# A helical minibinder against the loops of a DUF1871 protein

This site posed a problem of mixed chemistry. Its loops put hydrophobic side chains beside carboxylates and exposed backbone carbonyls, so a binder had to cover greasy patches without stranding the polar groups next to them. The target was a DUF1871 family protein from Gammaproteobacteria, possibly a single domain of it, and the binder had 89 residues. All structures and binding outcomes here were computed, and none was checked by experiment.

Target sequence: MNQLSTKQKSFYKEIARILWEEWDPIGVNDGDNQWNDEYDSYVPHTFKLALDNADASKIAKHLSTAIIQNMGLSSNPNHDLRVAQLITETKIKMLGS

Starting binder: NEEGLTPDERRRRRRVGRRILRTLRNYERRARRLARELREADDPDDRADLRRQIRFLQKYVIKYSEKADLNPEQRALARKIMRILRRAL

In silico complex, binder last:
Amino acid sequence: MNQLSTKQKSFYKEIARILWEEWDPIGVNDGDNQWNDEYDSYVPHTFKLALDNADASKIAKHLSTAIIQNMGLSSNPNHDLRVAQLITETKIKMLGS
Amino acid sequence: NEEGLTPDERRRRRRVGRRILRTLRNYERRARRLARELREADDPDDRADLRRQIRFLQKYVIKYSEKADLNPEQRALARKIMRILRRAL
Repeated sequence: MNQLSTKQKSFYKEIARILWEEWDPIGVNDGDNQWNDEYDSYVPHTFKLALDNADASKIAKHLSTAIIQNMGLSSNPNHDLRVAQLITETKIKMLGS
Repeated sequence: NEEGLTPDERRRRRRVGRRILRTLRNYERRARRLARELREADDPDDRADLRRQIRFLQKYVIKYSEKADLNPEQRALARKIMRILRRAL
């Protein structure tokens, strides 16, 4: 099945918002609020992990790996975990589980 | 300067350096594309959108350069990218 429910589409968009507003590992969101899709490429895999019931630790590892492997930066593991926890909490709120 | 580093520390620095360089080269390709598109665009709304993207890319390169530990070669590449974007505006 390749179609997403309305709630799943909303969750996908919420992950995109969280990555821009809460994660922002490069620090480009400095109050300018001009939307940028730079982190949107990380949304599909984050979404898949969340739908596959990955816990926050696994999602955080994915986020940390993206910072290190794709961006060439040092990760902030505690921050990445907080962002991952927000994602899992948001999934439960929006999808029920 | 790798003087005084262990073999493992040198390997890690080289891996990080390659990732930084790959990221900066990606920004260079994006900068050159935006500059070309702006030169070729006639519609005022399209030009305004391209200028916004160029200004955002400038901010991105600045912020990335602040976070990454750039060596002299990488710093020179970041300055080159900034020049491309400035000249396009």

Binder helix 2 initially lay along the target's loop from P25 to E38 and reached M71 and L73, while helix 1 touched the target's Q69 and E38. Each round's substitutions were made in the binder and judged against the best design so far.

## The W35 loop and its flanks

Round 1 made R52Q + Q53R in helix 2, where R52 had grazed the target's Q34 and Q53 had no lasting contact. Computed binding went up, and both substitutions were kept. Both new side chains lay against target W35, and binder Y27 gained a hydrogen bond to target E38. Covering the indole probably helped, and arginine suits an aromatic face.

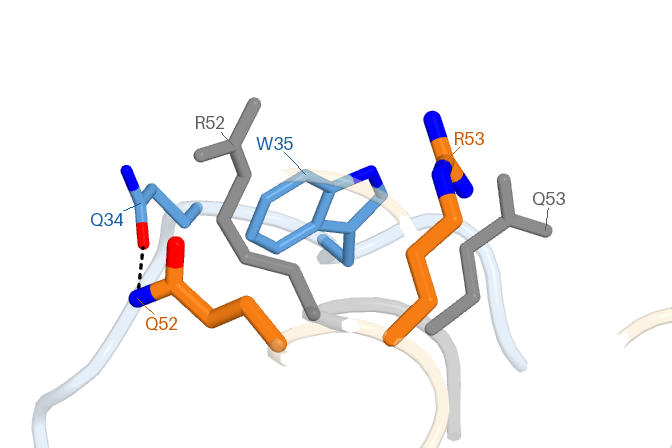
R52Q + Q53R beside target Q34 and W35, with old side chains gray, new ones orange and target residues blue. Each close-up shows one of several predicted models, with close polar atoms joined by dashes; the text follows the consensus of the predictions, so the two can differ.

In round 2, R19H + R53Q replaced arginines resting on the target's Q69 and W35. The variant underperformed in silico. H19 hydrogen-bonded to the Q69 backbone and Q53 still touched W35, but the binder lost its hydrogen bonds from Y27 to E38 and from Y60 to the W35 backbone, which may have outweighed the gain.

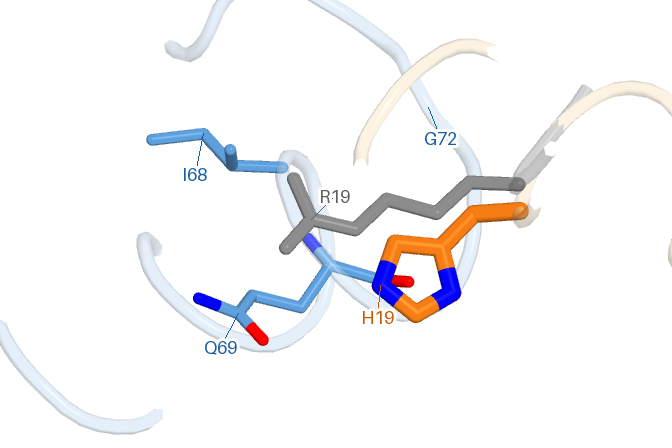
R19H near target I68, Q69 and G72.

Round 3 tried K63R + Y64A. K63 had leaned on target V28, while Y64 had contacted I26, M71 and L73 and hydrogen-bonded to the M71 backbone. Predicted affinity decreased sharply, and the binder could not be placed reliably. Alanine cannot fill a tyrosine's space, which seemed the likelier cause.

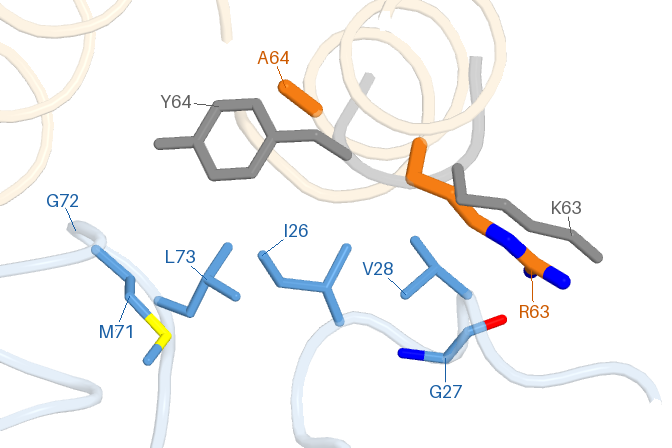
K63R + Y64A overlaid on the earlier pose, near target I26, V28, M71 and L73.

R30Q + R53M, in round 4, altered a salt bridge to target E38 and a contact with W35. Computed binding fell steeply, leaving no dependable model of the complex. Removing two positive charges facing an acidic loop could explain this.

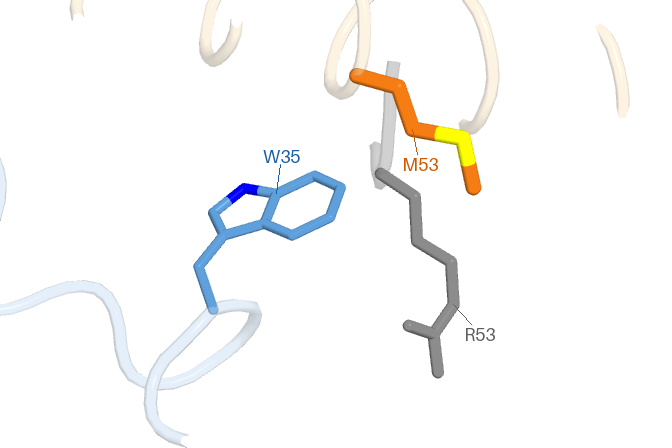
R53M beside target W35.

Round 5 introduced R53V + F56L, where R53 had covered target W35 and F56 had spanned D32, Q34 and W35. This design was predicted to bind worse. Both smaller side chains retained W35, but L56 reached neither D32 nor Q34. Aliphatic contact with the indole alone was apparently a poor substitute.

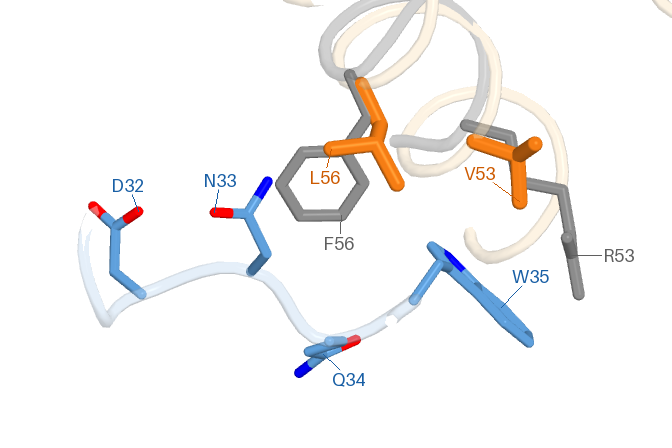
R53V + F56L near target D32, N33, Q34 and W35.

Round 6 combined T23V + F56K. T23, in helix 1, had hydrogen-bonded to the target's N70 backbone, and F56 still lay across D32, Q34 and W35. Predicted affinity increased, and the pair was carried forward. V23 now met target M71, a natural hydrophobic partner, while K56 only skimmed the loop. Binder R19 gained contact with G72, though Y27 lost its bond to E38 and Y64 its side-chain packing with M71. The valine's contact or the lysine's charge near the acidic loop could have been responsible.

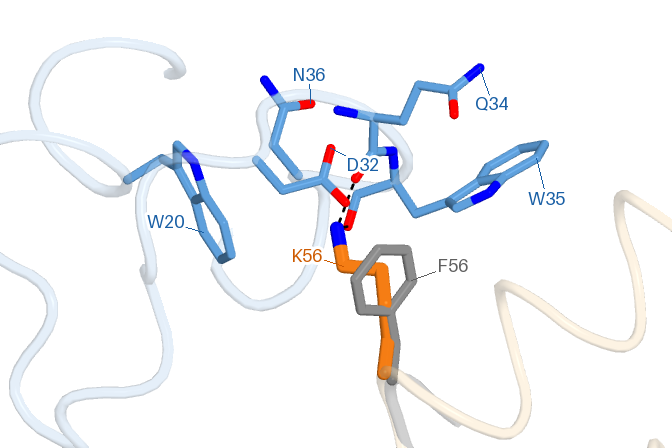
F56K near target W20, D32, Q34, W35 and N36.

For round 7, G17A + Q52R changed a glycine with no stable target contact and a glutamine lying on W35. Computed binding was essentially unchanged, so the round 6 design stayed. A17 also made no lasting contact. R52 kept W35 and hydrogen-bonded to target Q34, and the Y27 bond to E38 returned. These added contacts brought no evident benefit, and glutamine at 52 seemed dispensable.

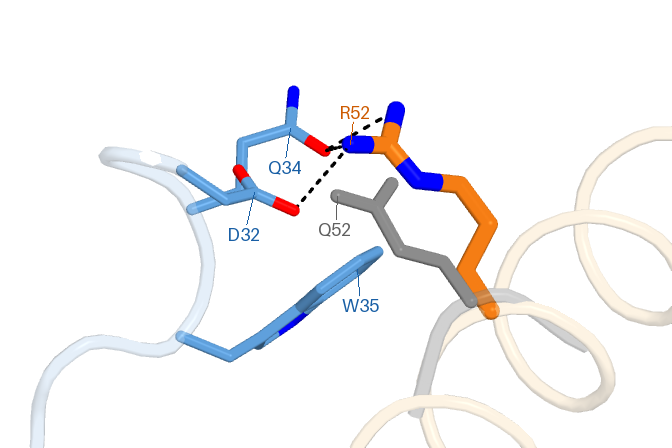
Q52R beside target D32, Q34 and W35.

## The surface from I68 to L73

Round 8 made Q52H + A68M, replacing the glutamine on target W35 and a binder loop alanine that just reached L73. The design underperformed badly in silico. M68 settled against target M71 and L73, but the binder shifted and H52 left W35. Binder R12 and R15 took over Q69, while R19 and V23 lost their partners. The methionine may have made its own contacts at the expense of the wider fit.

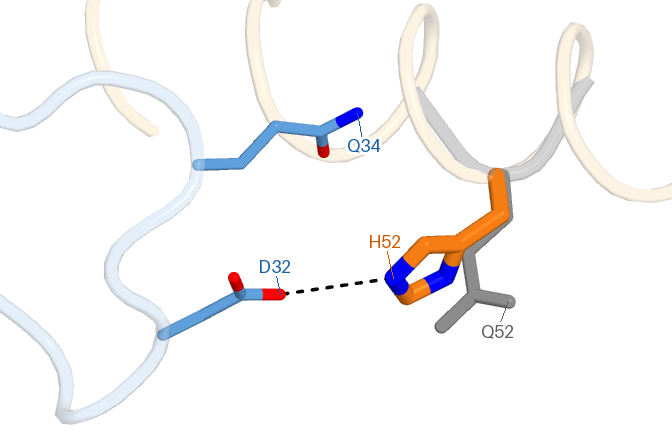
Q52H near target D32 and Q34, with the old binder overlaid on the new pose.

In round 9, R19Y + K56R changed an arginine against target Q69 and G72 and a lysine loosely adjoining the W35 loop. The variant was predicted to bind much worse, with no trustworthy placement. Tyrosine removed a flexible cation from beside backbone carbonyls, a possible cost, though the bulkier head of R56 may also have mattered.

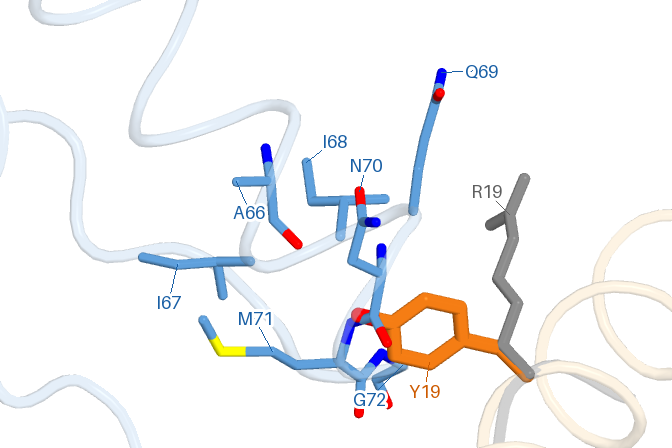
R19Y overlaid on the earlier pose, near target I68, Q69, N70 and G72.

Round 10 tested R53L + Y64V. R53 had covered target W35, and Y64 had touched I26 and L73 while bonding to the M71 backbone. Computed binding dropped heavily, and the docking became uncertain. Valine has neither tyrosine's reach nor its hydroxyl, so hydrophobicity alone probably could not serve at 64.

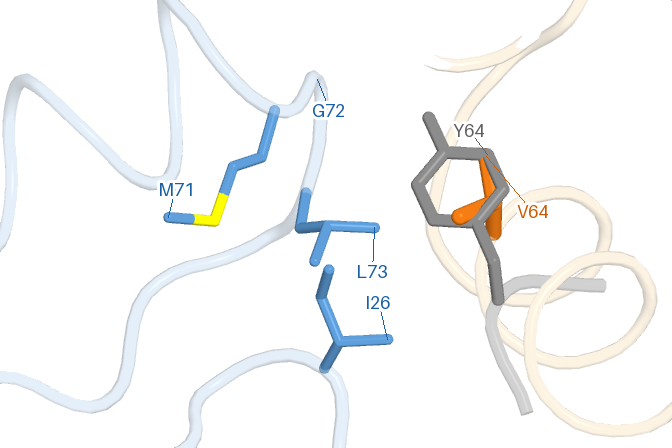
Y64V near target I26, M71, G72 and L73.

R19K + K67R followed in round 11. R19 had lain against target Q69 and G72, and K67 had touched L73 and hydrogen-bonded to the P25 backbone. Predicted affinity decreased greatly, and no convincing complex emerged. Both charges were preserved, suggesting that length or hydrogen-bond geometry mattered at one or both positions.

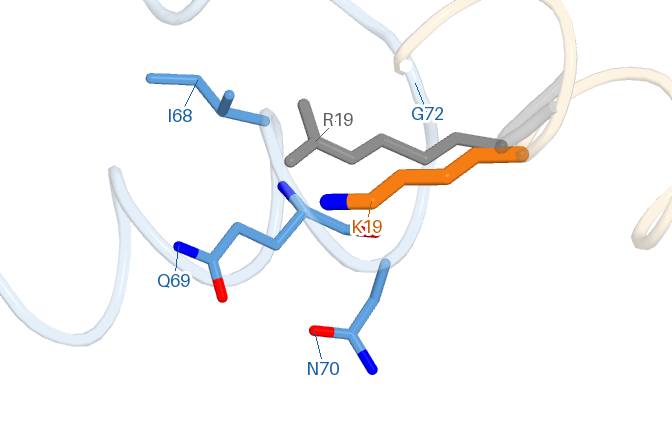
R19K overlaid on the earlier pose, near target I68, Q69, N70 and G72.

## From V28 and E38 across to L73

Round 12 brought Y60V + A68E. Y60 had contacted target V28 and E38 and hydrogen-bonded to the W35 backbone, while A68 had only brushed L73. The variant outperformed the best design so far in silico and replaced it. V60 retained V28 and E38, and E68 lay against L73. Binder Y27 regained its bond to E38, K56 reached N36 and K59 reached V28, although Q52 and R53 left W35 and R19 left G72. The smaller valine may have let helix 2 seat differently, but its contribution could not be separated from the glutamate's.

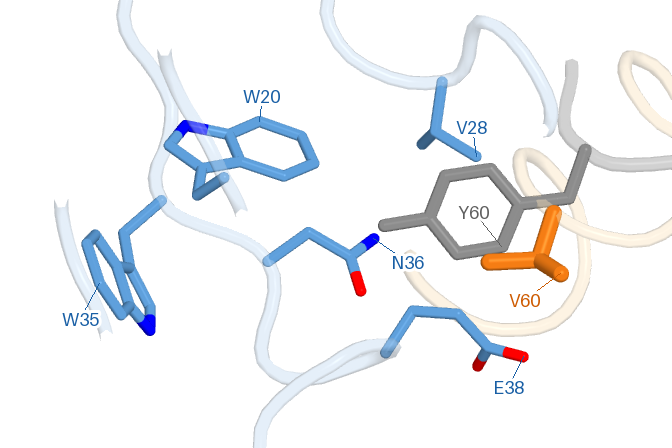
Y60V among target W20, V28, W35, N36 and E38.

Round 13 made R19Q + K67V, with R19 now resting on target I68 and K67 still engaging the P25 backbone and L73. Computed binding went far down. Both replacements made only glancing contact, and the binder lost R22's hydrogen bond to the Q69 backbone and K63's salt bridge to D30. Valine's side chain cannot donate a hydrogen bond, and shortening both residues probably loosened the wider interface.

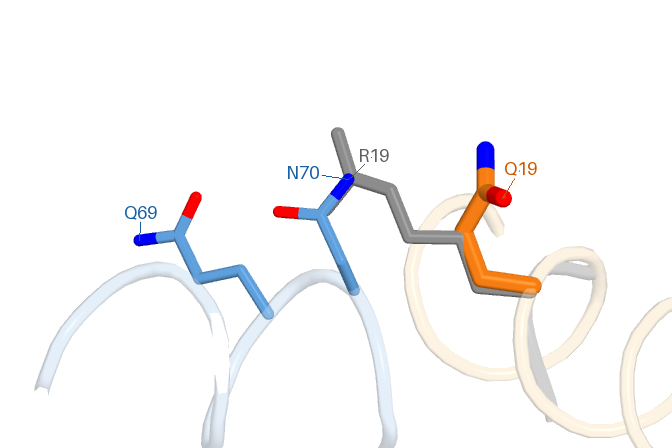
R19Q near target Q69 and N70, with the old binder overlaid on the new pose.

In round 14, R22P + V60Y replaced the arginine bonded to the target's Q69 backbone and the valine against V28 and E38. Binding was predicted to be far worse, with the binder's position unresolved. Proline probably disrupted helix 1 as well as removing that bond, whereas earlier designs had accommodated tyrosine at 60.

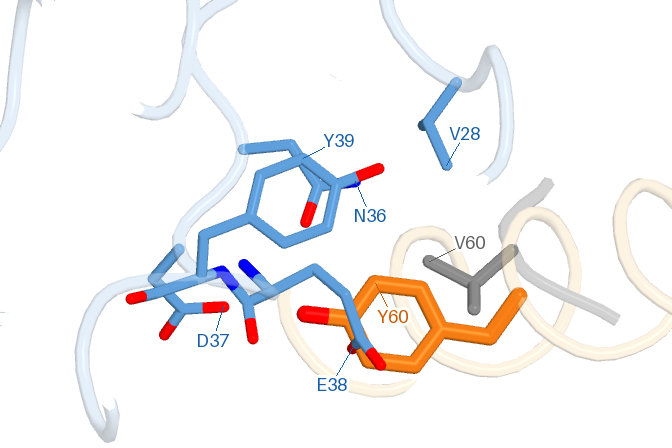
V60Y overlaid on the earlier pose, near target V28, N36, D37, E38 and Y39.

Round 15 applied Y64F + K67P to the residues that hydrogen-bonded to the target's M71 and P25 backbones and shared L73. Predicted affinity plunged, and no reliable arrangement was found. Neither new side chain could donate those bonds, and proline may have distorted the end of helix 2, so the hydroxyl's own value remained unclear.

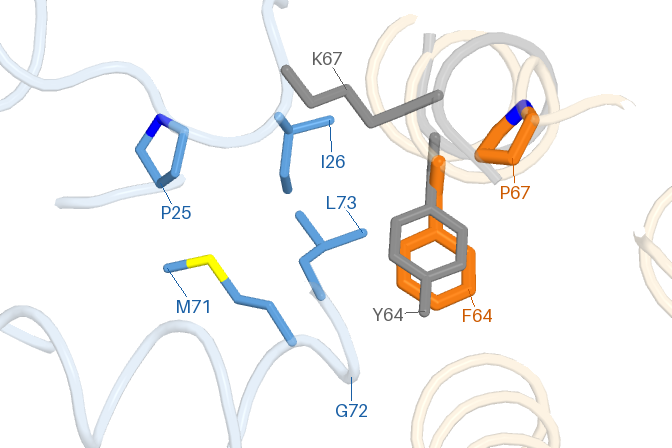
Y64F + K67P overlaid on the earlier pose, near target P25, I26, M71 and L73.

## Around Q69, M71 and D30

R22Q + V23P, in round 16, changed helix 1 neighbors that engaged the target's Q69 backbone and M71. The design underperformed severely in silico and lacked a credible binding mode. Proline within the helix was again a likely culprit, obscuring any effect of the glutamine.

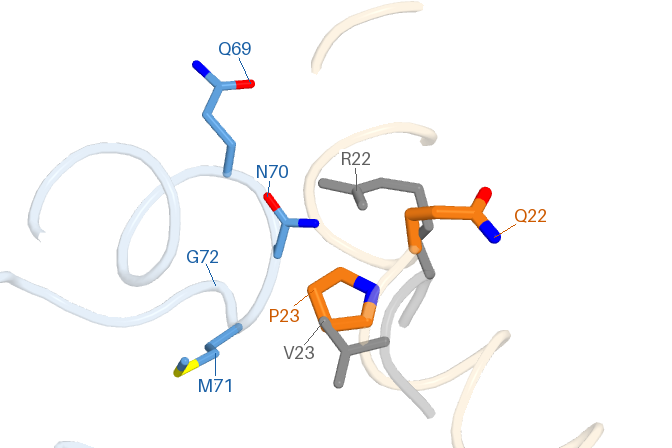
R22Q + V23P near target Q69, N70, M71 and G72.

Round 17 tried V23I + K59R. V23 had touched target M71, while K59 had lain on V28 and formed salt bridges with D30 and D32. Computed binding went down substantially. I23 kept M71, but R59 found no stable partner and the binder moved. Its V16 and R19 made new contacts around Q69 and N70, while R22 and K56 lost their backbone bonds. Either larger side chain could have upset a close fit.

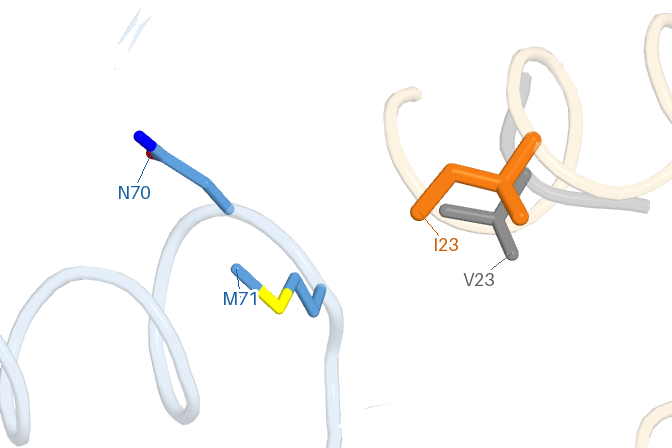
V23I near target N70 and M71, with the old binder overlaid on the new pose.

Round 18 paired R19M + Y64N, replacing the arginine on target I68 and the tyrosine spanning I26, M71 and L73. The variant was predicted to bind much worse and could not be docked with certainty. Asparagine can hydrogen-bond but was probably too short and polar for this patch, and methionine also removed a charge.

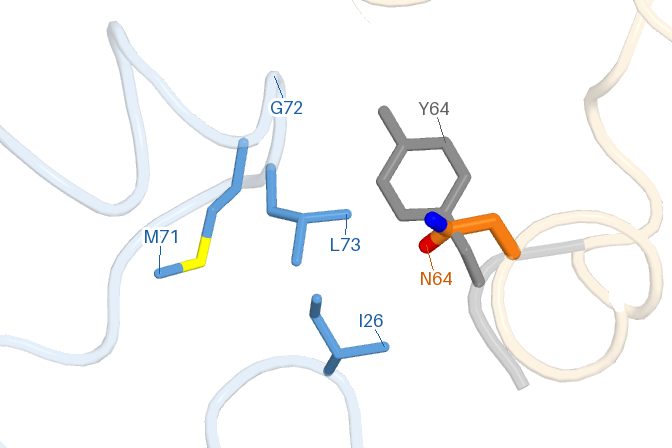
Y64N overlaid on the earlier pose, near target I26, M71, G72 and L73.

Round 19 made V60Y + K63S. V60 had contacted target V28 and E38, and K63 had run along G27 and V28 to a salt bridge with D30. Predicted affinity decreased markedly, with no well-defined complex. Serine could supply neither lysine's reach nor its charge, and tyrosine may have crowded the reseated helix.

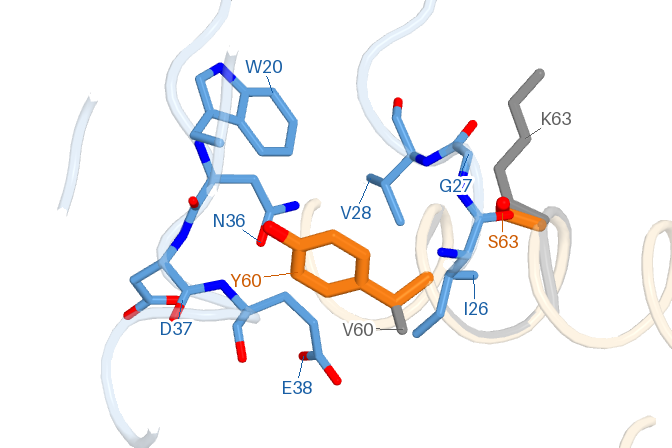
V60Y + K63S overlaid on the earlier pose, near target G27, V28, N36 and E38.

## What the target wants from a binder

The round 12 design was the overall best, carrying T23V + R52Q + Q53R + F56K + Y60V + A68E. It was predicted to bind far better than the start, through a confidently modelled interface.

Final binder: NEEGLTPDERRRRRRVGRRILRVLRNYERRARRLARELREADDPDDRADLRQRIRKLQKVVIKYSEKEDLNPEQRALARKIMRILRRAL

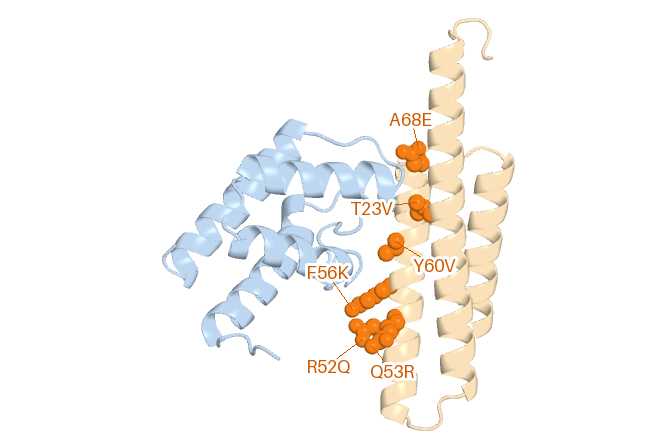
The final complex, with the target pale blue, the binder pale orange and side chains that differ from the start as orange spheres.

Because substitutions came in pairs, individual preferences remained inferences. On the target's hydrophobic patch, the predictions favored tyrosine at binder position 64, covering I26, M71 and L73 and bonding to the M71 backbone. They also favored compact valines, at 23 against M71 and at 60 against V28 and E38, with glutamate at 68 beside L73.

Around that core, the predictions favored long polar side chains from the binder. K59 paired with target D30 and D32, K63 with D30, and R30 with E38, which also accepted a hydrogen bond from Y27. Binder K67, K56 and R22 bonded to the backbones of P25, W35 and Q69, respectively, and R19 rested on I68. Binder positions 52 and 53 no longer lay against W35, so covering its ring appeared optional.

The predictions argued against prolines in the binding helices, smaller residues at 64 and stripping positive charge from the interface. Every variant that replaced R19 or K67 also fared worse, as did each that exchanged an interface lysine for arginine, so matching charge without matching shape appeared insufficient.